User: How does an antibody grip a site that mixes charged side chains, exposed backbone and scattered hydrophobic patches? The target is Immunity protein 74 from Actinoplanes, possibly just one domain of it.

Target sequence: MAVHEIQSQSARTDTGVILRSVDRENMRAEYQGRRILLGVERGVGTDVVYLPKTPAWEDGEPISAEDLAVVKDGVVEILRHWGSATEFYTLSV

Starting antibody Fv: VH: QVQLLESGGGLVQPGRSLRLSCAASGFTLSDYIMHWVRQPPGKGLEWVSGSYRRSGKTVYADSVKGRFTISRDSAKNSLHLQMNSLRVEDTALYYCAKASDALSGGGRYYYWIDIWGQGTMVTVSS VL: AIRMTQSPSSLSASVGDRVTITCRASQSISSYLNWYQQKPGKAPNLLIYAASSLQSGVPSRFSGSGSGTDFTLTISSLQPEDFATYYCQQAYNYPVTFGGGTKVEIK

The predicted pose of the binder on its target:
Amino acid sequence: MAVHEIQSQSARTDTGVILRSVDRENMRAEYQGRRILLGVERGVGTDVVYLPKTPAWEDGEPISAEDLAVVKDGVVEILRHWGSATEFYTLSV
Amino acid sequence: QVQLLESGGGLVQPGRSLRLSCAASGFTLSDYIMHWVRQPPGKGLEWVSGSYRRSGKTVYADSVKGRFTISRDSAKNSLHLQMNSLRVEDTALYYCAKASDALSGGGRYYYWIDIWGQGTMVTVSS
Amino acid sequence: AIRMTQSPSSLSASVGDRVTITCRASQSISSYLNWYQQKPGKAPNLLIYAASSLQSGVPSRFSGSGSGTDFTLTISSLQPEDFATYYCQQAYNYPVTFGGGTKVEIK
């Protein structure tokens, strides 16, 4: 999967996932014009990305299992491009 | 004054347990990545364990994995290291260490240890 | 784990000497390399982070360089207070690893 820098702290994949660091604890993923804010905890070369138990776009629409898989793969590849491994942690709520 | 103060070291026999404590003052411990780093007498520095800020995720050097457990007590603003099944080679001065950070490139951060305690000595000897 | 090989293990030098210490990583660590100074009986202190960034309060005679696998700490004119042991440390991935140290002694 190829990753292309957009600007500082922002990149996209060939599959159409965009990831942008918002601040130390937050990233925003975008796919097909819809966005989700993801919590993140930065480690030394491994980041923990938080997922809601029931993921939804910021517009309130549920994220399909297929779209979630694409978004997660894109997050992994973009963070790898920036030099970090990714672990996902599903929140209890 | 920003400070880390370790305690709980001592002389113990192989196979026994010890629990180290590190009291943080002048900052909120849960805001930072924390480490335990040890130094055997007359030898170099060896990283032992690290703790993420809020996920509860912990990481360990292979030499201590399965025997040592790092933990935080947010109410006491303290870091702990439970050391089980101690071995002679665990003999060292144990430092509590606070990491600071800065944004690198992309979405990745640099980390460095900016505050060290003075250490607590653990001696494992029969 | 990323192995950090530091050399020399010790050196003797006089006040005013230029001192160079090297650190080699077993794989590329980009610029995620820190340098610490430790005086006998004391905890380590940070000198340099991110290979070349001087920590606040550290004298300008200290400098760091390198990227990838090969890194150098330089003291341009050694002072009496610089007799210490120096450690490199990679901050690229867990597990965090240190070099073996370089002891700088009075000649």
């Amino acid at each position: 999967m190829a990753v292309h820098e957009i600007q500082s702290q922002s990149a996209r994949t060939d599959t159409g996932v965009i990831l942008r660091s918002v601040d130390r604890e937050n990233m925003r993923a975008e796919y097909q014009g819809r966005r989700i804010l993801l919590g993140v905890e930065r480690g030394v070369g491994t980041d923990v990305v938080y997922l809601p138990k029931t993921p939804a776009w910021e517009d309130g629409e549920p994220i399909s299992a297929e779209d979630l898989a694409v978004v997660k793969d894109g997050v992994v590849e973009i963070l790898r491009h920036w030099g970090s491994a990714t672990e996902f942690y599903t929140l209890s709520v | 004054q920003v400070q880390l103060l370790e305690s709980g070291g001592g002389l113990v026999q192989p196979g026994r347990s010890l629990r180290l404590s590190c009291a943080a003052s002048g900052f909120t411990l849960s805001d930072y990545i924390m480490h335990w780093v040890r130094q055997p007498p007359g030898k170099g520095l060896e990283w032992v364990s690290g703790s993420y800020r809020r996920s509860g995720k912990t990481v360990y050097a292979d030499s201590v994995k399965g025997r040592f457990t790092i933990s935080r007590d947010s109410a006491k603003n303290s870091l702990h290291l439970q050391m089980n099944s101690l071995r002679v080679e665990d003999t060292a001065l144990y430092y509590c260490a606070k990491a600071s950070d800065a944004l690198s490139g992309g979405g990745r951060y640099y980390y460095w240890i900016d505050i060290w305690g003075q250490g607590t000595m653990v001696t494992v000897s029969s | 784990a990323i192995r950090m090989t530091q050399s020399p293990s010790s050196l003797s030098a006089s006040v005013g000497d230029r001192v160079t210490i090297t650190c080699r990583a077993s794989q590329s660590i980009s610029s995620y390399l820190n340098w610490y100074q430790q005086k006998p009986g004391k905890a380590p202190n940070l000198l340099i982070y991110a290979a070349s960034s001087l920590q606040s309060g550290v004298p300008s005679r200290f400098s760091g360089s390198g990227s990838g696998t090969d890194f150098t700490l330089t003291i341009s004119s050694l002072q009496p207070e610089d007799f210490a042991t120096y450690y490199c440390q990679q901050a690229y991935n867990y597990p965090v690893t240190f070099g073996g140290g370089t002891k700088v002694e009075i000649k």

Reply: It has to pair polar groups while fitting closely against the greasy ones. All structures and binding effects here are computed, not measured. Antibody residues are marked heavy or light and numbered sequentially along each chain; unmarked residues are the target's.

User: Heavy Y52 lies against E41, R42, G43 and V48 and hydrogen-bonds to the T46 backbone. Heavy R108 rests on W82 and G83, bonding to the latter's backbone. What does heavy Y52→F/R108→Q do?

Reply: Computed binding drops sharply, and no reliable pose emerges. Losing the hydroxyl, the long arginine or both could be responsible.

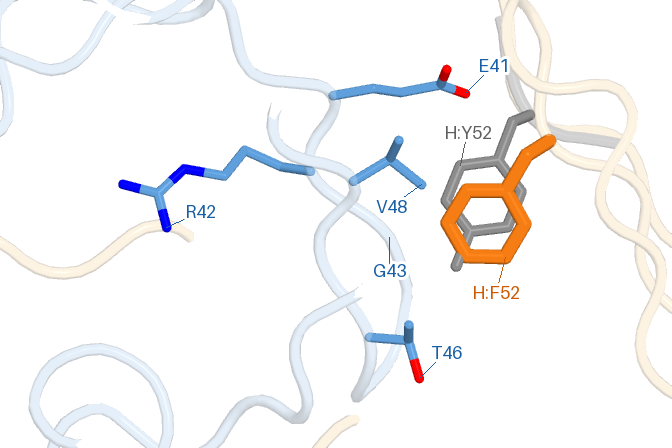
Heavy Y52→F near target E41, R42, G43, T46 and V48, with the old side chain gray, the new orange and the target's residues blue. Each close-up shows one of several predicted models, with close polar atoms joined by dashes; a bond that most other predictions lack is treated as absent in the text.

User: Light N93 grazes V44 and G45. What about light N93→K?

Reply: Predicted affinity is about the same. Lysine stays just as peripheral, so the starting design stands.

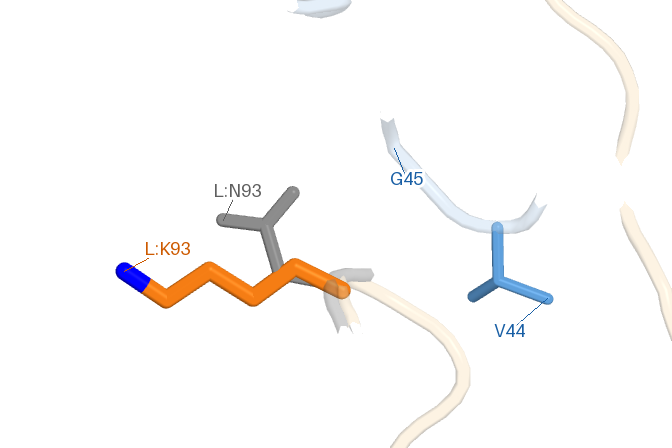
Light N93→K beside target V44 and G45.

User: Heavy L103 packs against Q9. And heavy L103→P?

Reply: Computed binding goes up, making this the best design so far. Proline only brushes Q9, but heavy D31 and Y109 gain hydrogen bonds to R24, while heavy R53 loses its salt bridge to E25 and heavy S55 its bonds to E41. Proline may favor a useful shape of the CDR-H3 loop.

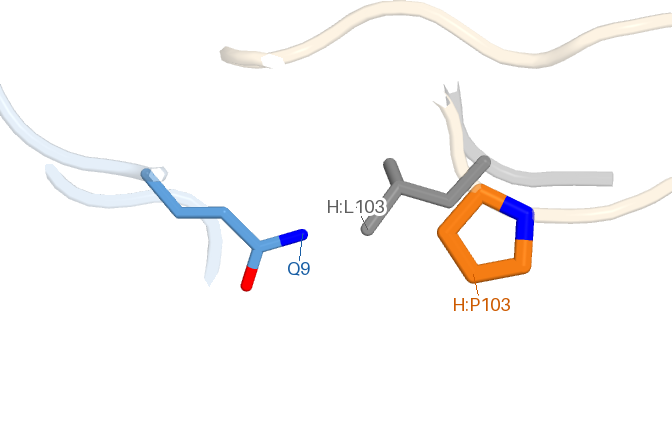
Heavy L103→P beside target Q9.

User: Light A91 just reaches V44. How does light A91→S fare?

Reply: It has no clear predicted effect and is dropped. Serine makes the same faint contact, apparently with no partner for its hydroxyl.

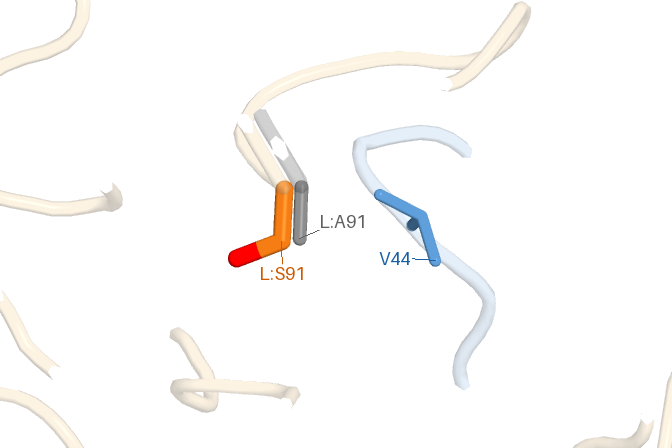
Light A91→S beside target V44.

User: Heavy R54 forms a salt bridge with E41 and hydrogen bonds involving V40 and E41. What about heavy R54→K?

Reply: Predicted affinity holds level, so arginine stays. Lysine keeps the backbone bond to E41 and pairs with E25 instead, probably an even trade.

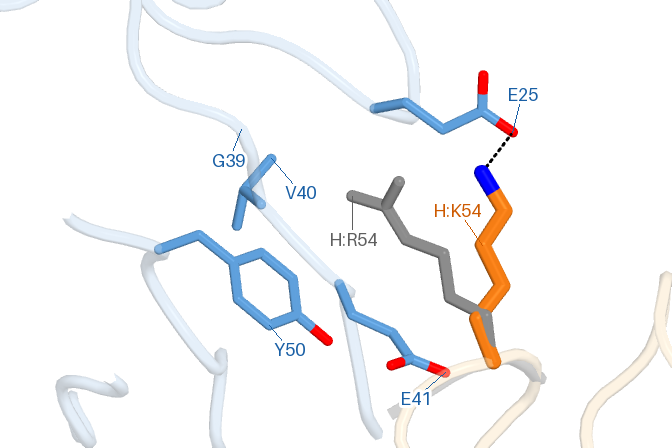
Heavy R54→K among target E25, G39, V40, E41 and Y50.

User: Light N93 now skims G83 as well as V44 and G45. What does light N93→K do in this background?

Reply: Computed binding hardly moves, and asparagine remains. Lysine grazes only V44 and G45, seemingly too loosely to matter.

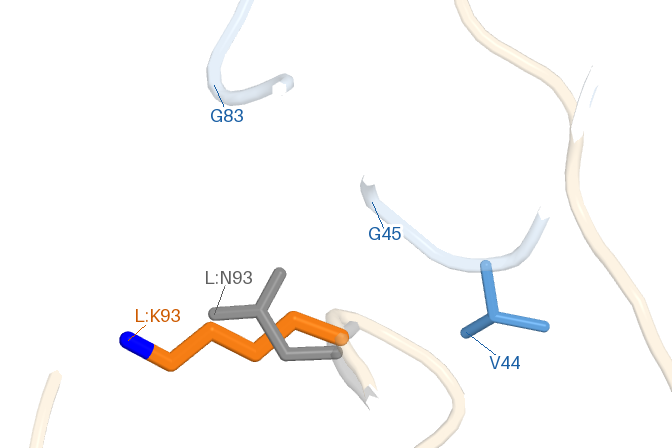
Light N93→K near target V44, G45 and G83.

User: Heavy R53 bonds to E41 and the R42 backbone but lies against the positive R24. Heavy G105 has no steady contact. What about heavy R53→P/G105→S?

Reply: This variant is expected to be a stronger binder and becomes the best design so far. Proline packs on E41, serine brushes Q9, and heavy S55 regains its bonds to E41. Relieving repulsion from R24 may outweigh the lost salt bridge to E41, though neither mutation is tested alone.

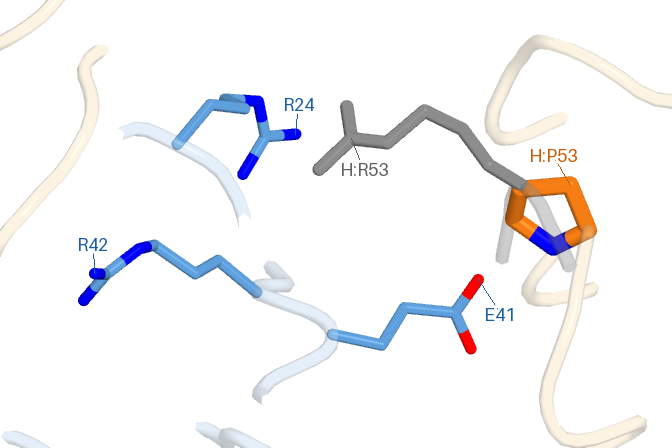
Heavy R53→P near target R24, E41 and R42.

User: Heavy R108 meets W82 and G83, while heavy Y109 lies on R24 and R42 and bonds to the R24 backbone. What happens with heavy R108→Y/Y109→I?

Reply: Predicted affinity is far lower, so the pair is discarded. The new tyrosine touches W82 and bonds to the H81 backbone but loses G83, and isoleucine keeps only R42. Losing a ring that suits arginine's flat, charged end may matter, but so may the other mutation.

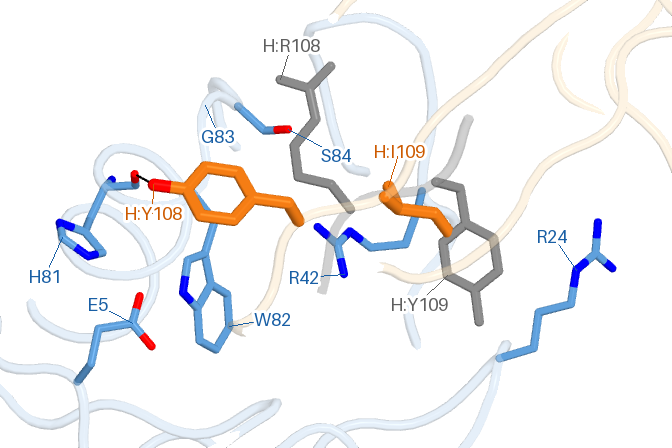
Heavy R108→Y/Y109→I among target E5, R24, R42, H81, W82, G83 and S84.

User: Heavy Y52 covers E41, G43 and V48 and bonds to the T46 backbone. And heavy Y52→H?

Reply: That is expected to hurt, and tyrosine stays. Histidine packs and hydrogen-bonds with E41 alone, probably being too short to span the site.

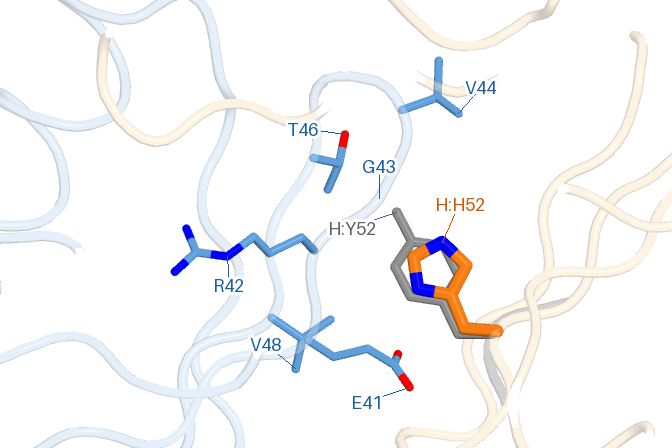
Heavy Y52→H near target E41, R42, G43, V44, T46 and V48.

User: Heavy Y111 sits on G43 and V44 and bonds to the R42 backbone. What does heavy Y111→F do?

Reply: Computed binding rises, giving a new best design so far. Phenylalanine gives up the hydrogen bond and packs across R42, G43 and V44. The hydroxyl may have cost more to bury than its bond repaid.

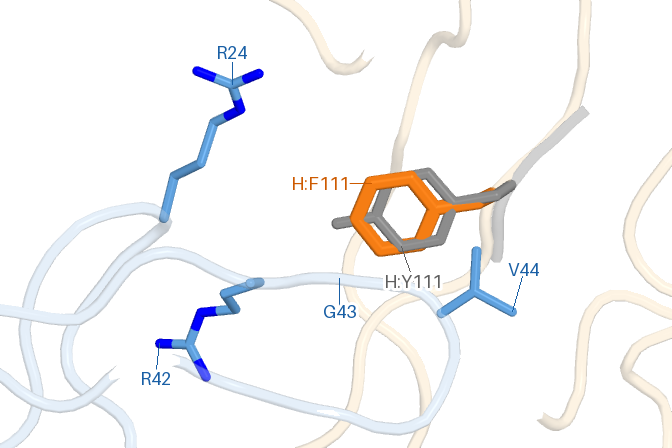
Heavy Y111→F near target R24, R42, G43 and V44.

User: Heavy G106 shares a backbone hydrogen bond with Q9. What about heavy G106→V?

Reply: Predicted affinity is higher, and valine is carried forward. It packs on W82, as heavy R108 now does again, while the heavy S105 backbone bonds to S8 and Q9. Covering the tryptophan with a hydrophobic side chain plausibly explains the gain.

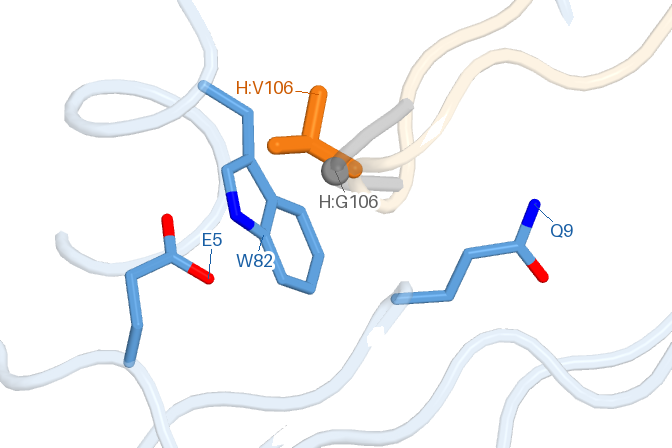
Heavy G106→V near target E5, Q9 and W82.

User: Heavy S105 holds S8 and Q9 through its backbone, and heavy F111 covers R42 through V44. How does heavy S105→L/F111→Y fare?

Reply: It is expected to be a weaker binder and is set aside. Leucine keeps the backbone bonds and tyrosine bonds to R42 again, but heavy D31 lets go of R24. The earlier preference for phenylalanine suggests the hydroxyl contributes, without clearing leucine.

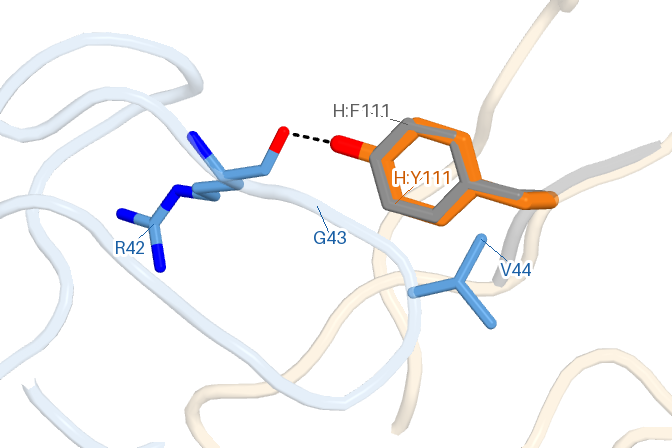
Heavy F111→Y beside target R42, G43 and V44.

User: Heavy Y109 lies on R24 and R42, and heavy F111 on R42 through V44. What about heavy Y109→P/F111→Y?

Reply: Computed binding goes down steeply, so neither is kept. Proline touches only R42, and although the new tyrosine bonds to the R42 and G43 backbone, light Y92 loses its bond to G45. Uncovering R24 is a likely cost, though the two effects cannot be separated.

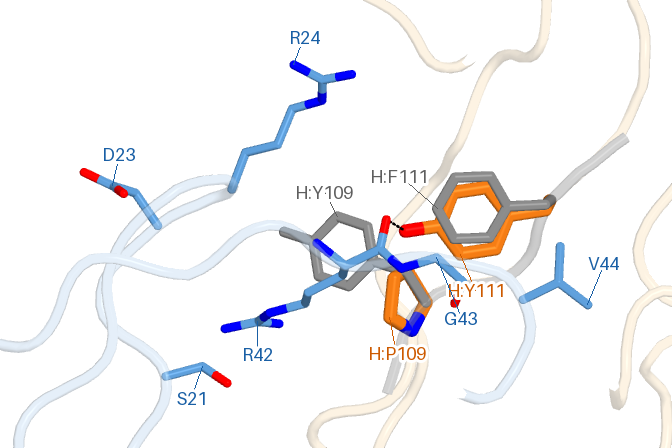
Heavy Y109→P/F111→Y among target S21, D23, R24, R42, G43 and V44.

User: Heavy S55 bonds to E41 and Y50 and packs on V48 and Y50, while light N93 remains marginal. And heavy S55→V with light N93→Q?

Reply: Predicted affinity is essentially unchanged, and the pair is left behind. Valine adds packing on E41 and Y89 but keeps only the backbone bond to E41, and heavy K57 slips off T46 and V48. Glutamine stays peripheral. Gains and losses may cancel.

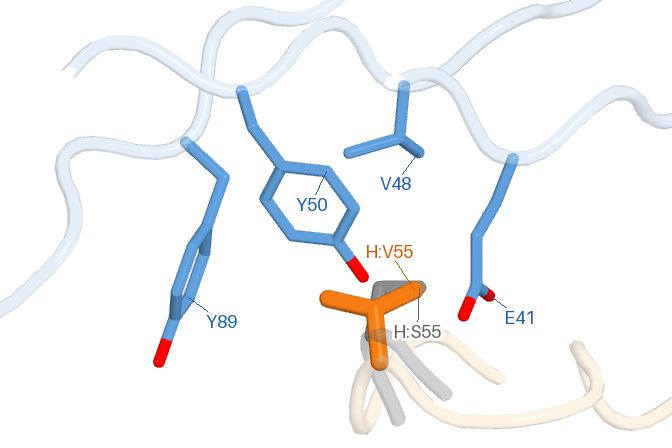
Heavy S55→V near target E41, V48, Y50 and Y89.

User: Heavy P53 rests on E41. What does heavy P53→A do?

Reply: It is expected neither to help nor to hurt, so proline stays. Alanine bonds to E41 through its backbone, suggesting that a small neutral residue suffices.

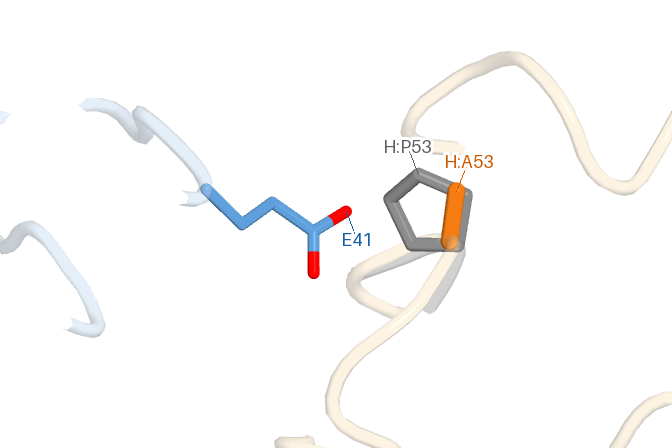
Heavy P53→A beside target E41.

User: Heavy Y109 packs on R24 and R42 and bonds to the R24 backbone. What about heavy Y109→F?

Reply: Computed binding stays about level, and tyrosine is retained. Phenylalanine loses the bond but still covers both arginines, so the ring seems to be what counts.

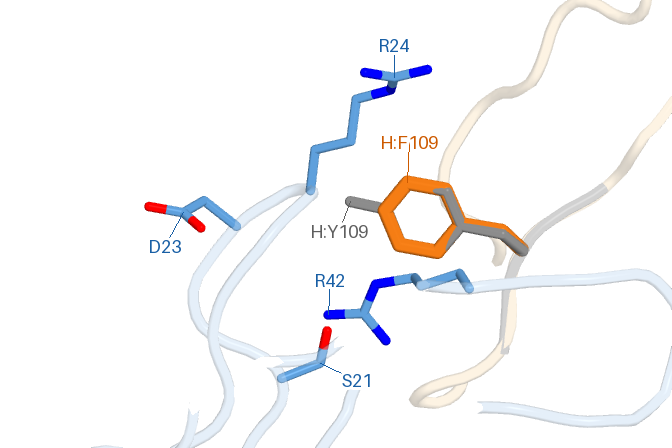
Heavy Y109→F near target S21, D23, R24 and R42.

User: Heavy G107 lightly touches Q9, S21, M27, R42, L79 and W82. And heavy G107→Y?

Reply: This is expected to be a much weaker binder, so glycine stays. Tyrosine packs on W82 and its backbone bonds to R42, but heavy S105 loses S8 and Q9. The ring probably overfills a tight space and displaces the loop.

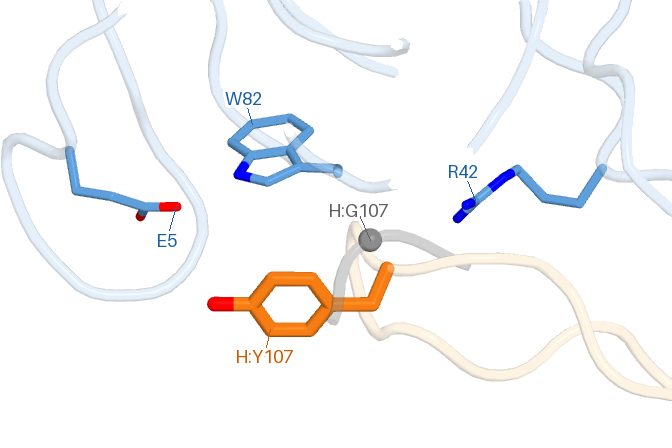
Heavy G107→Y near target E5, R42 and W82, with the old binder laid onto the new pose.

User: Which design is best overall?

Reply: The one carrying heavy R53→P/L103→P/G105→S/G106→V/Y111→F, with the light chain unchanged. Its predicted affinity is far higher than at the start, and its modelled interface is confident.

Final sequence: VH: QVQLLESGGGLVQPGRSLRLSCAASGFTLSDYIMHWVRQPPGKGLEWVSGSYPRSGKTVYADSVKGRFTISRDSAKNSLHLQMNSLRVEDTALYYCAKASDAPSSVGRYYFWIDIWGQGTMVTVSS VL: AIRMTQSPSSLSASVGDRVTITCRASQSISSYLNWYQQKPGKAPNLLIYAASSLQSGVPSRFSGSGSGTDFTLTISSLQPEDFATYYCQQAYNYPVTFGGGTKVEIK

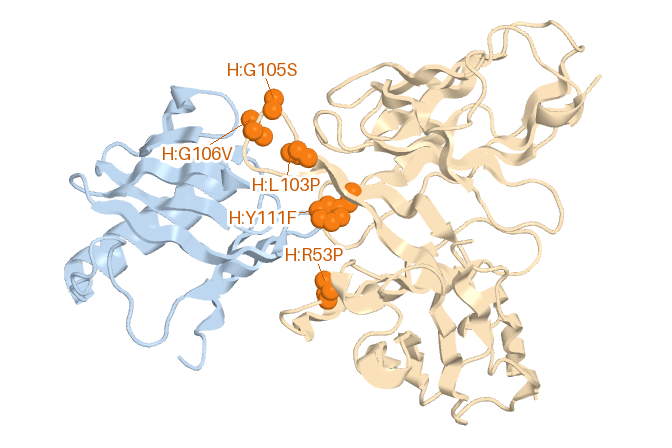
The whole final complex, target pale blue and binder pale orange, with side chains that differ from the start as orange spheres.

User: So what does this target want from a binder?

Reply: The predictions favor aromatic rings around the stretch from E41 to V48: tyrosine at heavy 52, phenylalanine at heavy 111, and either at heavy 109, covering R24 and R42. Light Y94 and V96 help enclose V44. W82 suits a compact hydrophobic residue at heavy 106, with heavy R108 alongside. Heavy D101 and K57 supply salt bridges to R24 and E87, though neither is varied.

Proline at heavy 103, a small neutral residue at heavy 53 and backbone bonds from heavy 105 to S8 and Q9 complete the favored arrangement, while light 91 and 93 tolerate the changes tried. The predictions argue against bulk at heavy 107, a shorter ring at heavy 52 and a hydroxyl at heavy 111, and more tentatively against a positive charge at heavy 53 or losing the ring at heavy 109.